# Designing a minibinder against RPABC2

The target is RPABC2, a subunit shared by DNA-directed RNA polymerases I, II and III.

Target sequence: MDATQTNGEVAVGTIPGESQPNKTRVTTPYLTKYERARVLGTRALQISMNAPVLVQLDGESDPLQIALKELSQGKIPLIIRRYLPDGSFEDWSVSELISE

The starting design is a 94-residue minibinder: DAREELIRAARALFASLDDVDPENLEEIEKRVDAIMRLAKRFRKSVDDEDDIRLYKVIRTKLKFIQYLLENRDDDEDDEEAFLAALRMARADFQ

The predicted pose of the binder on its target:
Amino acid sequence: MDATQTNGEVAVGTIPGESQPNKTRVTTPYLTKYERARVLGTRALQISMNAPVLVQLDGESDPLQIALKELSQGKIPLIIRRYLPDGSFEDWSVSELISE
Amino acid sequence: DAREELIRAARALFASLDDVDPENLEEIEKRVDAIMRLAKRFRKSVDDEDDIRLYKVIRTKLKFIQYLLENRDDDEDDEEAFLAALRMARADFQ
């Protein structure tokens, strides 16, 4: 049980057409605490710089609260790259990860 | 002026995030609170779109720091991951 063992480097953002992410993914399907923090921070900053909001707002105006709502609805348009100890990597869309 | 005071204070805080002592986060909390008050005063004095955007960006970074500090206090294993996340507020999230 070590599906979450990575080399500690997580890339967040839009990943350009890099070749050769592993097709068979073995890491956890859950968004880790560190990944969650990086995703939320990245998205909140985008929203503060007037990126289009991807969820309906019910009075939320704070970009971090908006990002939290987007995450809970699976609407964050970011990809996480997880590097494995052997140097290979997996790409996970934030929307396909389970966030708690 | 208020704009320059805010930028100077925020830049100093964000630069100091490289050297944060995880055993003494109260200083960061106090500085975040102080800068939040500066940002509030700045926001009340401006109507320019660029200055409002500056306010929003700085406020968002400060709120993110507060979020990390409020969600840190558990037996979470990875001090390095916490510090790396905190330092994201220093960079342009790059």

The target site follows a helix from Lys33 to Met49, and includes loop residues Asn50 and Asp62 and, on another helix, Pro63, Leu64 and Leu68. The binder meets it with helices 3 and 4. All structures and outcomes here come from computer prediction, and none is measured.

## Trial 1: A34E

Q: What does glutamate do in place of Ala34, on binder helix 2?

A: Computed binding stays about the same. Neither residue makes steady contact with the target, so the added charge has no evident partner there. Alanine stays.

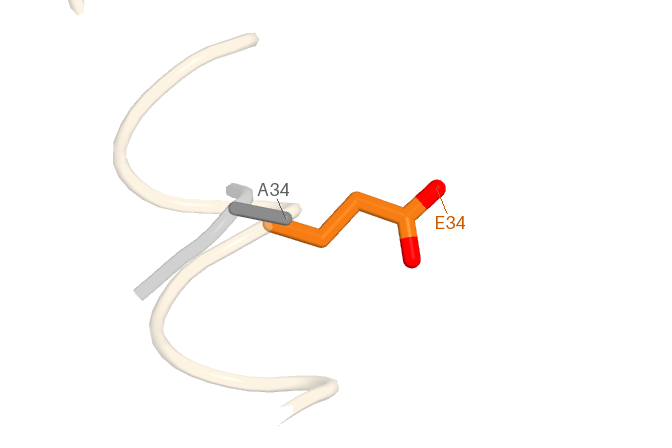
A34E has no target residue near enough to draw; close-ups show old side chains in gray, new ones in orange and target residues in blue. Each close-up shows one of several predicted models, with close polar atoms joined by dashes; only those that persist from model to model count as bonds in the text.

## Trial 2: L68V

Q: What happens when Leu68 on binder helix 3 becomes valine?

A: The variant is predicted to bind worse. Leucine only grazes target Ala37, and the shorter valine loses even that. Binder Tyr67 gains target Leu68, but binder Thr60, Asn71 and Ala81 lose their contacts with target Ser48, Lys33 and Tyr34, respectively. Such scattered changes suggest that leucine helps position the binder's helices, so it is retained.

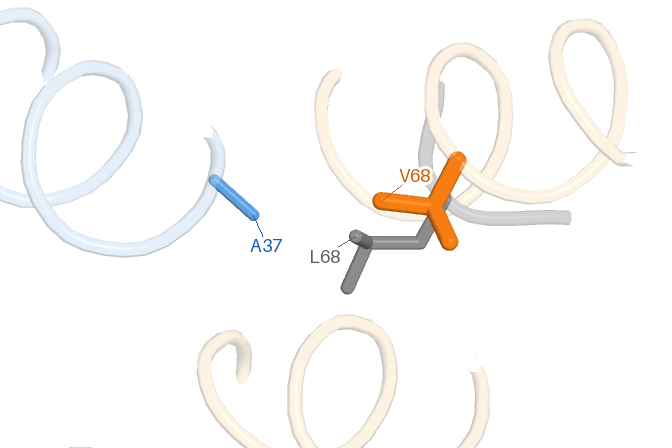
L68V is shown beside target Ala37.

## Trial 3: F64K

Q: How does lysine fare in place of Phe64 on binder helix 3?

A: Computed binding goes down sharply, and the complex can no longer be modelled reliably. Phenylalanine lies against target Ala37 and Gly41, whose minimal side chains leave room for a flat ring. Lysine probably covers this patch poorly and brings a charge that is costly to bury. Phe64 stays.

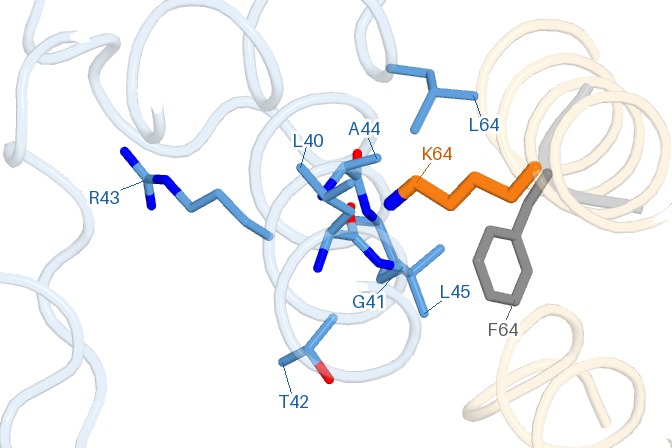
F64K, laid onto the earlier design's pose, is shown with target residues including Leu40, Gly41, Ala44 and Leu64.

## Trial 4: K63R, Y67W and A81M

Q: What follows from K63R and Y67W on helix 3, with A81M on helix 4?

A: This combination is predicted to bind better. Binder Lys63 only brushes target Asp62 and Leu64, whereas arginine forms a salt bridge with Asp62. Binder Tyr67 hydrogen-bonds to target Arg36 and rests against Leu40 and Leu64; tryptophan gives up the bond but spreads over target Arg36, Ala37, Leu40, Leu64 and Leu68. Binder Met81 meets target Tyr34, as alanine does, while binder Asn71 loses its backbone hydrogen bond to target Lys33.

Broader nonpolar coverage could explain the gain, but this trial cannot divide the credit. All three substitutions enter the best design so far.

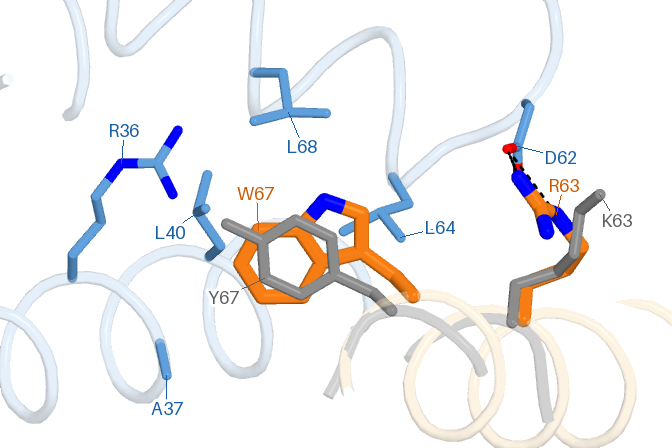
Y67W and K63R are shown with target Arg36, Ala37, Leu40, Asp62, Leu64 and Leu68.

## Trial 5: R53E, W67F and M81D

Q: What is the effect of R53E and W67F on helix 3, with M81D on helix 4?

A: Computed binding goes down a long way. Binder Arg53 donates a hydrogen bond to the backbone of target Met49, a residue that glutamate merely skims. Phenylalanine at 67 keeps target Leu40, Leu64 and Leu68 but loses Arg36 and Ala37. Binder Asp81 still meets target Tyr34, though a carboxylate probably suits that ring less than methionine does. Any of these may contribute, and none is kept.

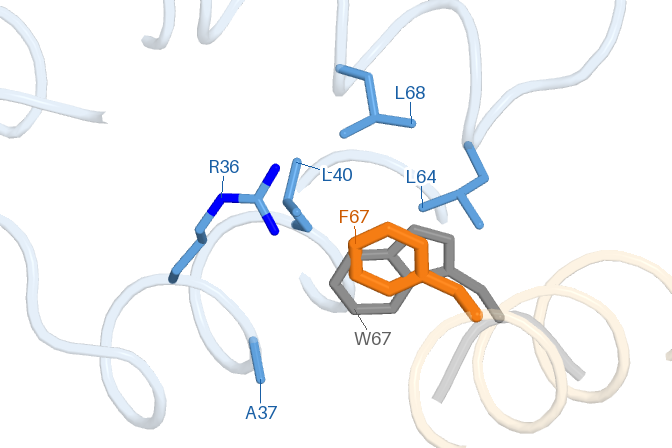
W67F is shown with target Arg36, Ala37, Leu40, Leu64 and Leu68.

## Trial 6: R59H

Q: What changes when Arg59 on binder helix 3 becomes histidine?

A: Predicted binding hardly moves. Arginine forms a salt bridge with target Asp62, while histidine has no lasting target contact. The bridge seems dispensable here, perhaps because binder Arg63 also pairs with Asp62. The best design so far keeps Arg59.

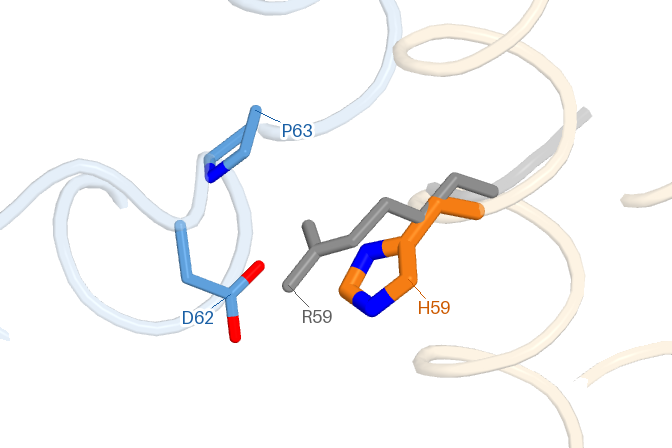
R59H is shown near target Asp62 and Pro63.

## Trial 7: R53P

Q: What does proline do in place of Arg53 on binder helix 3?

A: Computed binding is essentially unchanged, although the hydrogen bond to the backbone of target Met49 disappears with nothing to replace it. Losing that bond is therefore unlikely to explain trial 5, though glutamate's charge could still matter there. Arg53 remains.

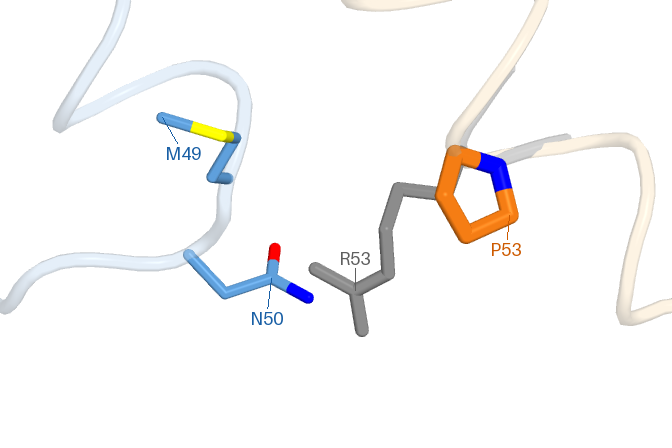
R53P is shown near target Met49 and Asn50.

## Trial 8: V57F

Q: How does phenylalanine compare with Val57 on binder helix 3?

A: It is predicted to bind much worse. Valine nestles against target Met49, whereas the ring meets target Leu45 instead. Both residues are nonpolar, so the likely problem is shape: the ring may not fit where valine sits. Valine stays.

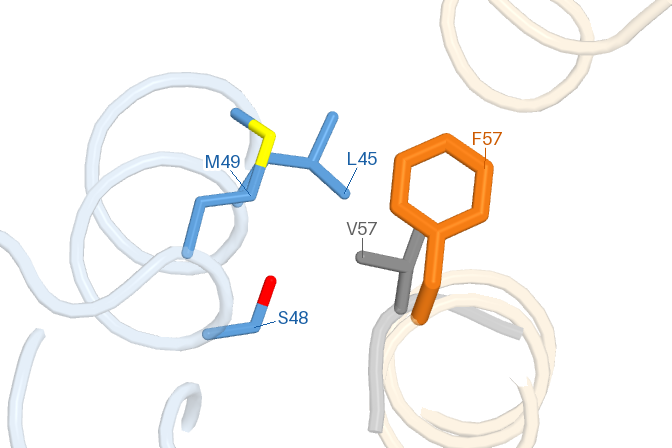
V57F is shown with target Leu45, Ser48 and Met49.

## Trial 9: W67F

Q: What happens when binder Trp67 alone becomes phenylalanine?

A: Computed binding goes down. The smaller ring keeps target Leu40 and Leu64 but loses Arg36, Ala37 and Leu68, while binder Asn71 regains its backbone hydrogen bond to target Lys33. Tryptophan's breadth appears to be worth more than that bond, and Trp67 stays. The larger drop in trial 5 suggests that R53E, M81D or both add a penalty.

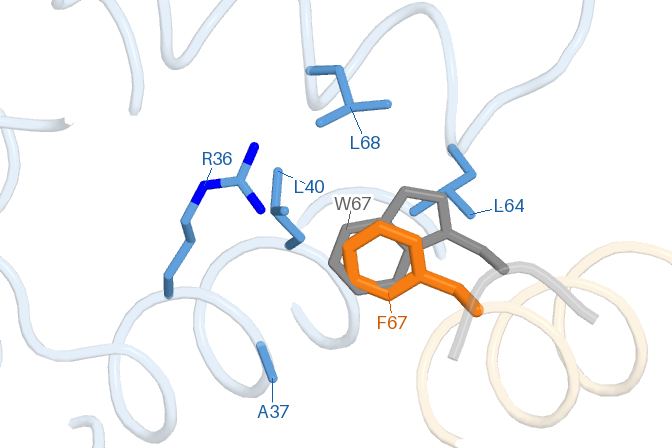
W67F, made alone, is shown with target Arg36, Ala37, Leu40, Leu64 and Leu68.

## Trial 10: T60L, W67Y and F93M

Q: What comes of T60L and W67Y on helix 3, with F93M on helix 4?

A: The variant is predicted to bind far worse, and its placement on the target is too uncertain to read contacts from. Beforehand, binder Thr60 sits against target Ala44 and Ser48, Trp67 covers the patch around target Leu40, and Phe93 has no steady target contact. Leucine might crowd the threonine's space, but the cause is not isolated. The starting design docks with Tyr67, so that residue alone is an unlikely explanation. All three are discarded.

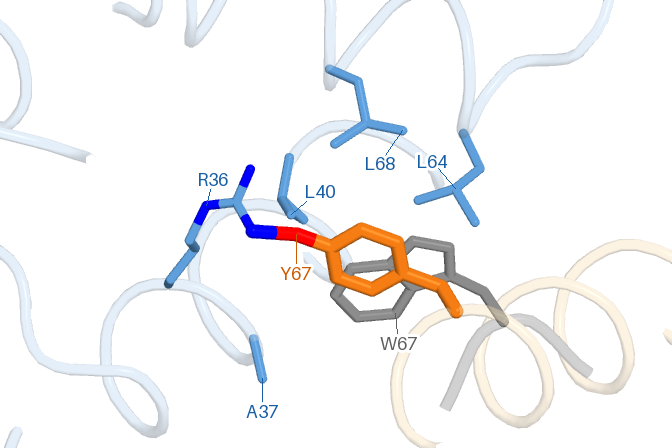
W67Y is shown with target Arg36, Ala37, Leu40, Leu64 and Leu68.

## Trial 11: D73Y, D77K and A84V

Q: What do D73Y and D77K in a binder loop do alongside A84V on helix 4?

A: Computed binding goes down steeply. Binder Tyr73 leans on target Lys33, which aspartate only brushes, and position 77 stays clear of the target. Binder Val84 meets target Tyr34, as alanine does, while binder Trp67 loses target Leu68. These modest changes do not explain so large a drop. Crowding at 84 or removing acidic residues near a basic patch might contribute. None is carried forward.

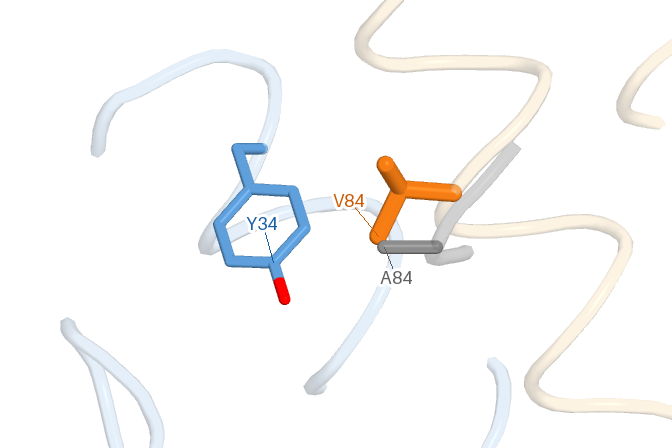
A84V is shown beside target Tyr34.

## Trial 12: A85L

Q: What happens when Ala85 on binder helix 4 becomes leucine?

A: Computed binding goes up. Alanine reaches only target Tyr34, while leucine extends to Ala37 and Arg38 too, plausibly filling spare room along the target helix. The gain comes even though binder Trp67 loses target Leu68 and binder Ala84 loses target Tyr34. Leu85 joins the best design so far.

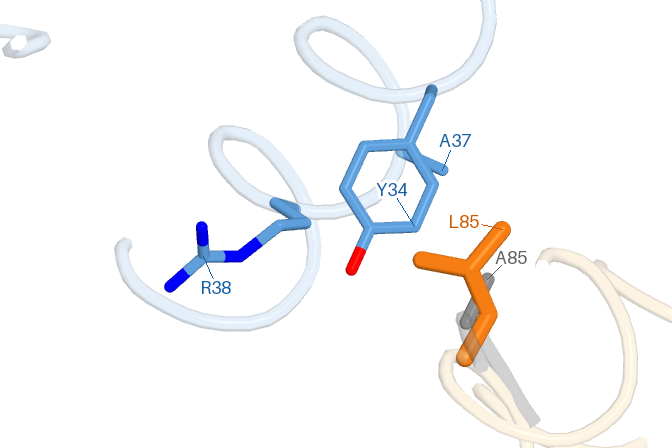
A85L is shown with target Tyr34, Ala37 and Arg38.

## Trial 13: R59Y

Q: How does tyrosine fare in place of binder Arg59?

A: It is predicted to bind worse. The salt bridge to target Asp62 goes, and tyrosine finds no steady partner. Histidine loses the same bridge with little effect in trial 6, so that loss is not a sufficient explanation. The bulkier ring or the now-present Leu85 may matter, but the contacts do not say. Arg59 stays.

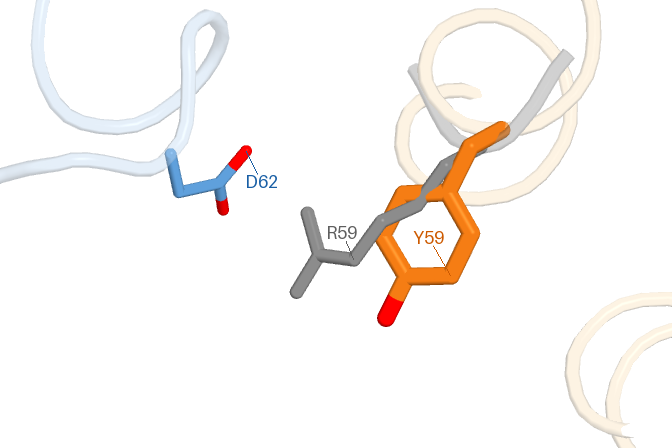
R59Y is shown near target Asp62.

## Trial 14: L85F

Q: What is the effect of changing binder Leu85 to phenylalanine?

A: Computed binding goes down heavily. The ring keeps target Tyr34 and Ala37 but trades Arg38 for Lys33. Binder Met88 gains target Tyr34 and loses Gly41, and binder Trp67 regains target Leu68. With leucine favored over both alanine and phenylalanine, the space seems to suit an intermediate size. Leu85 is retained.

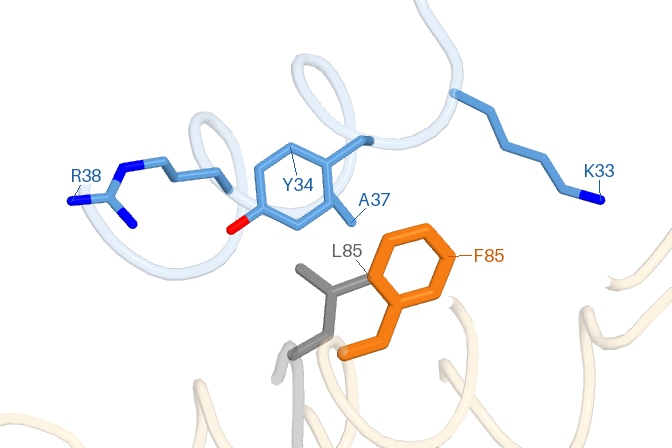
L85F is shown with target Lys33, Tyr34, Ala37 and Arg38.

## Trial 15: D92L

Q: What does leucine do in place of Asp92 on binder helix 4?

A: The design is predicted to bind better. Aspartate makes no steady target contact, whereas leucine covers target Gly41. Its neighbors adjust: binder Met88 leaves Gly41 for target Tyr34 and Ala37, Leu85 releases target Ala37 and Arg38, and Phe93 reaches target Leu45. A nonpolar side chain probably lets this end of helix 4 settle onto the target. The best design so far now includes Leu92.

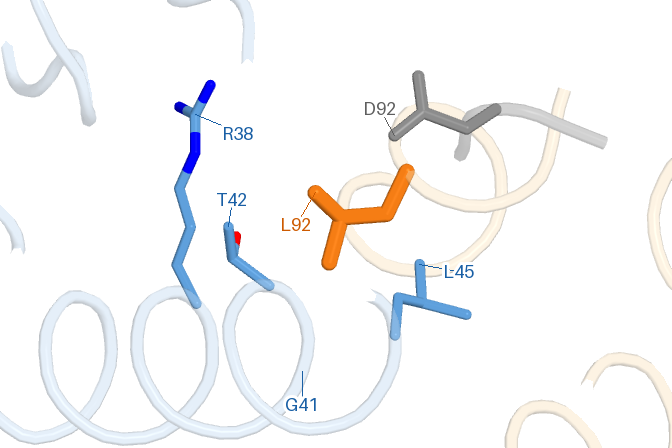
D92L, with the old binder laid onto the new pose, is shown with target Arg38, Gly41, Thr42 and Leu45.

## Trial 16: F93Y

Q: What changes when Phe93 on binder helix 4 becomes tyrosine?

A: Computed binding holds roughly level. Tyrosine keeps the contact with target Leu45, and also touches Gly41 and hydrogen-bonds to its backbone. Binder Thr60 gains target Pro63, while binder Lys61 loses target Leu45. The new bond may only repay the cost of taking the hydroxyl out of water. Phe93 stays.

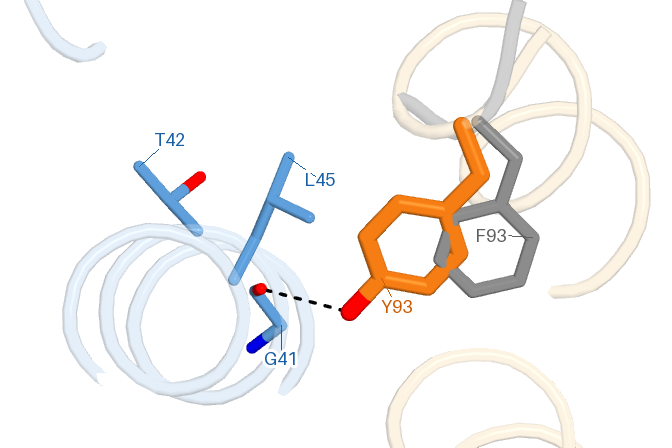
F93Y is shown with target Gly41, Thr42 and Leu45.

## Trial 17: R63N

Q: How does asparagine compare with Arg63 on binder helix 3?

A: Predicted binding is much the same. A hydrogen bond to target Asp62 replaces the salt bridge, suggesting that a neutral polar partner suffices here. Arg63 is kept.

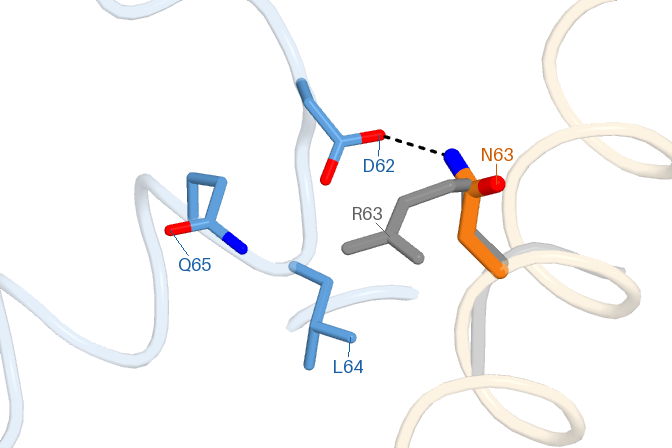
R63N is shown with target Asp62, Leu64 and Gln65.

## The final design

The best design overall comes from trial 15 and carries K63R, Y67W, A81M, A85L and D92L. It is predicted to bind far better than the starting design, with a confidently modelled interface.

Final sequence: DAREELIRAARALFASLDDVDPENLEEIEKRVDAIMRLAKRFRKSVDDEDDIRLYKVIRTKLRFIQWLLENRDDDEDDEEMFLALLRMARALFQ

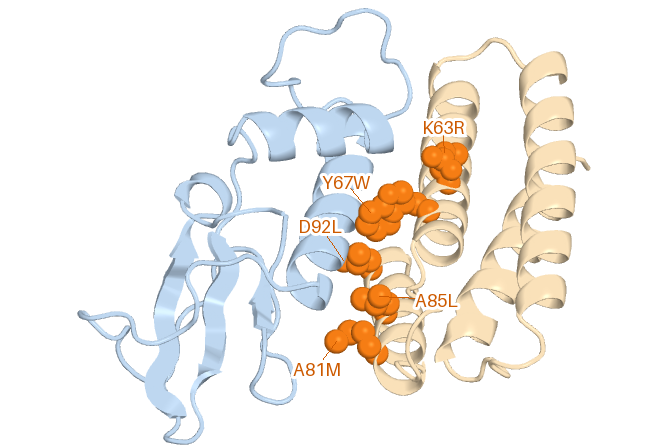
The final complex shows the target in pale blue, the binder in pale orange and side chains that differ from the start as orange spheres.

## What this target wants

The predictions favor well-fitted nonpolar coverage of the target's main helix. On binder helix 3, that means Phe64 over target Ala37 and Gly41, and the broad Trp67 against target Ala37, Leu40 and Leu64. Compact Val57 and Thr60 sit near target Ser48, although Thr60 is never varied alone. Binder Leu68 seems to support the arrangement.

On helix 4, the predictions favor leucine at 85 against target Tyr34 and at 92 over target Gly41. Binder Met81 and Met88 also meet Tyr34, though their individual value is untested, and either phenylalanine or tyrosine at 93 can cover target Leu45.

Polar contacts look more flexible: arginine or asparagine at binder position 63 suits target Asp62, and the hydrogen bond from binder Arg53 appears optional. The predictions argue against lysine at 64, phenylalanine at 57 or 85, tyrosine at 59, and shrinking Trp67 to phenylalanine or Leu68 to valine.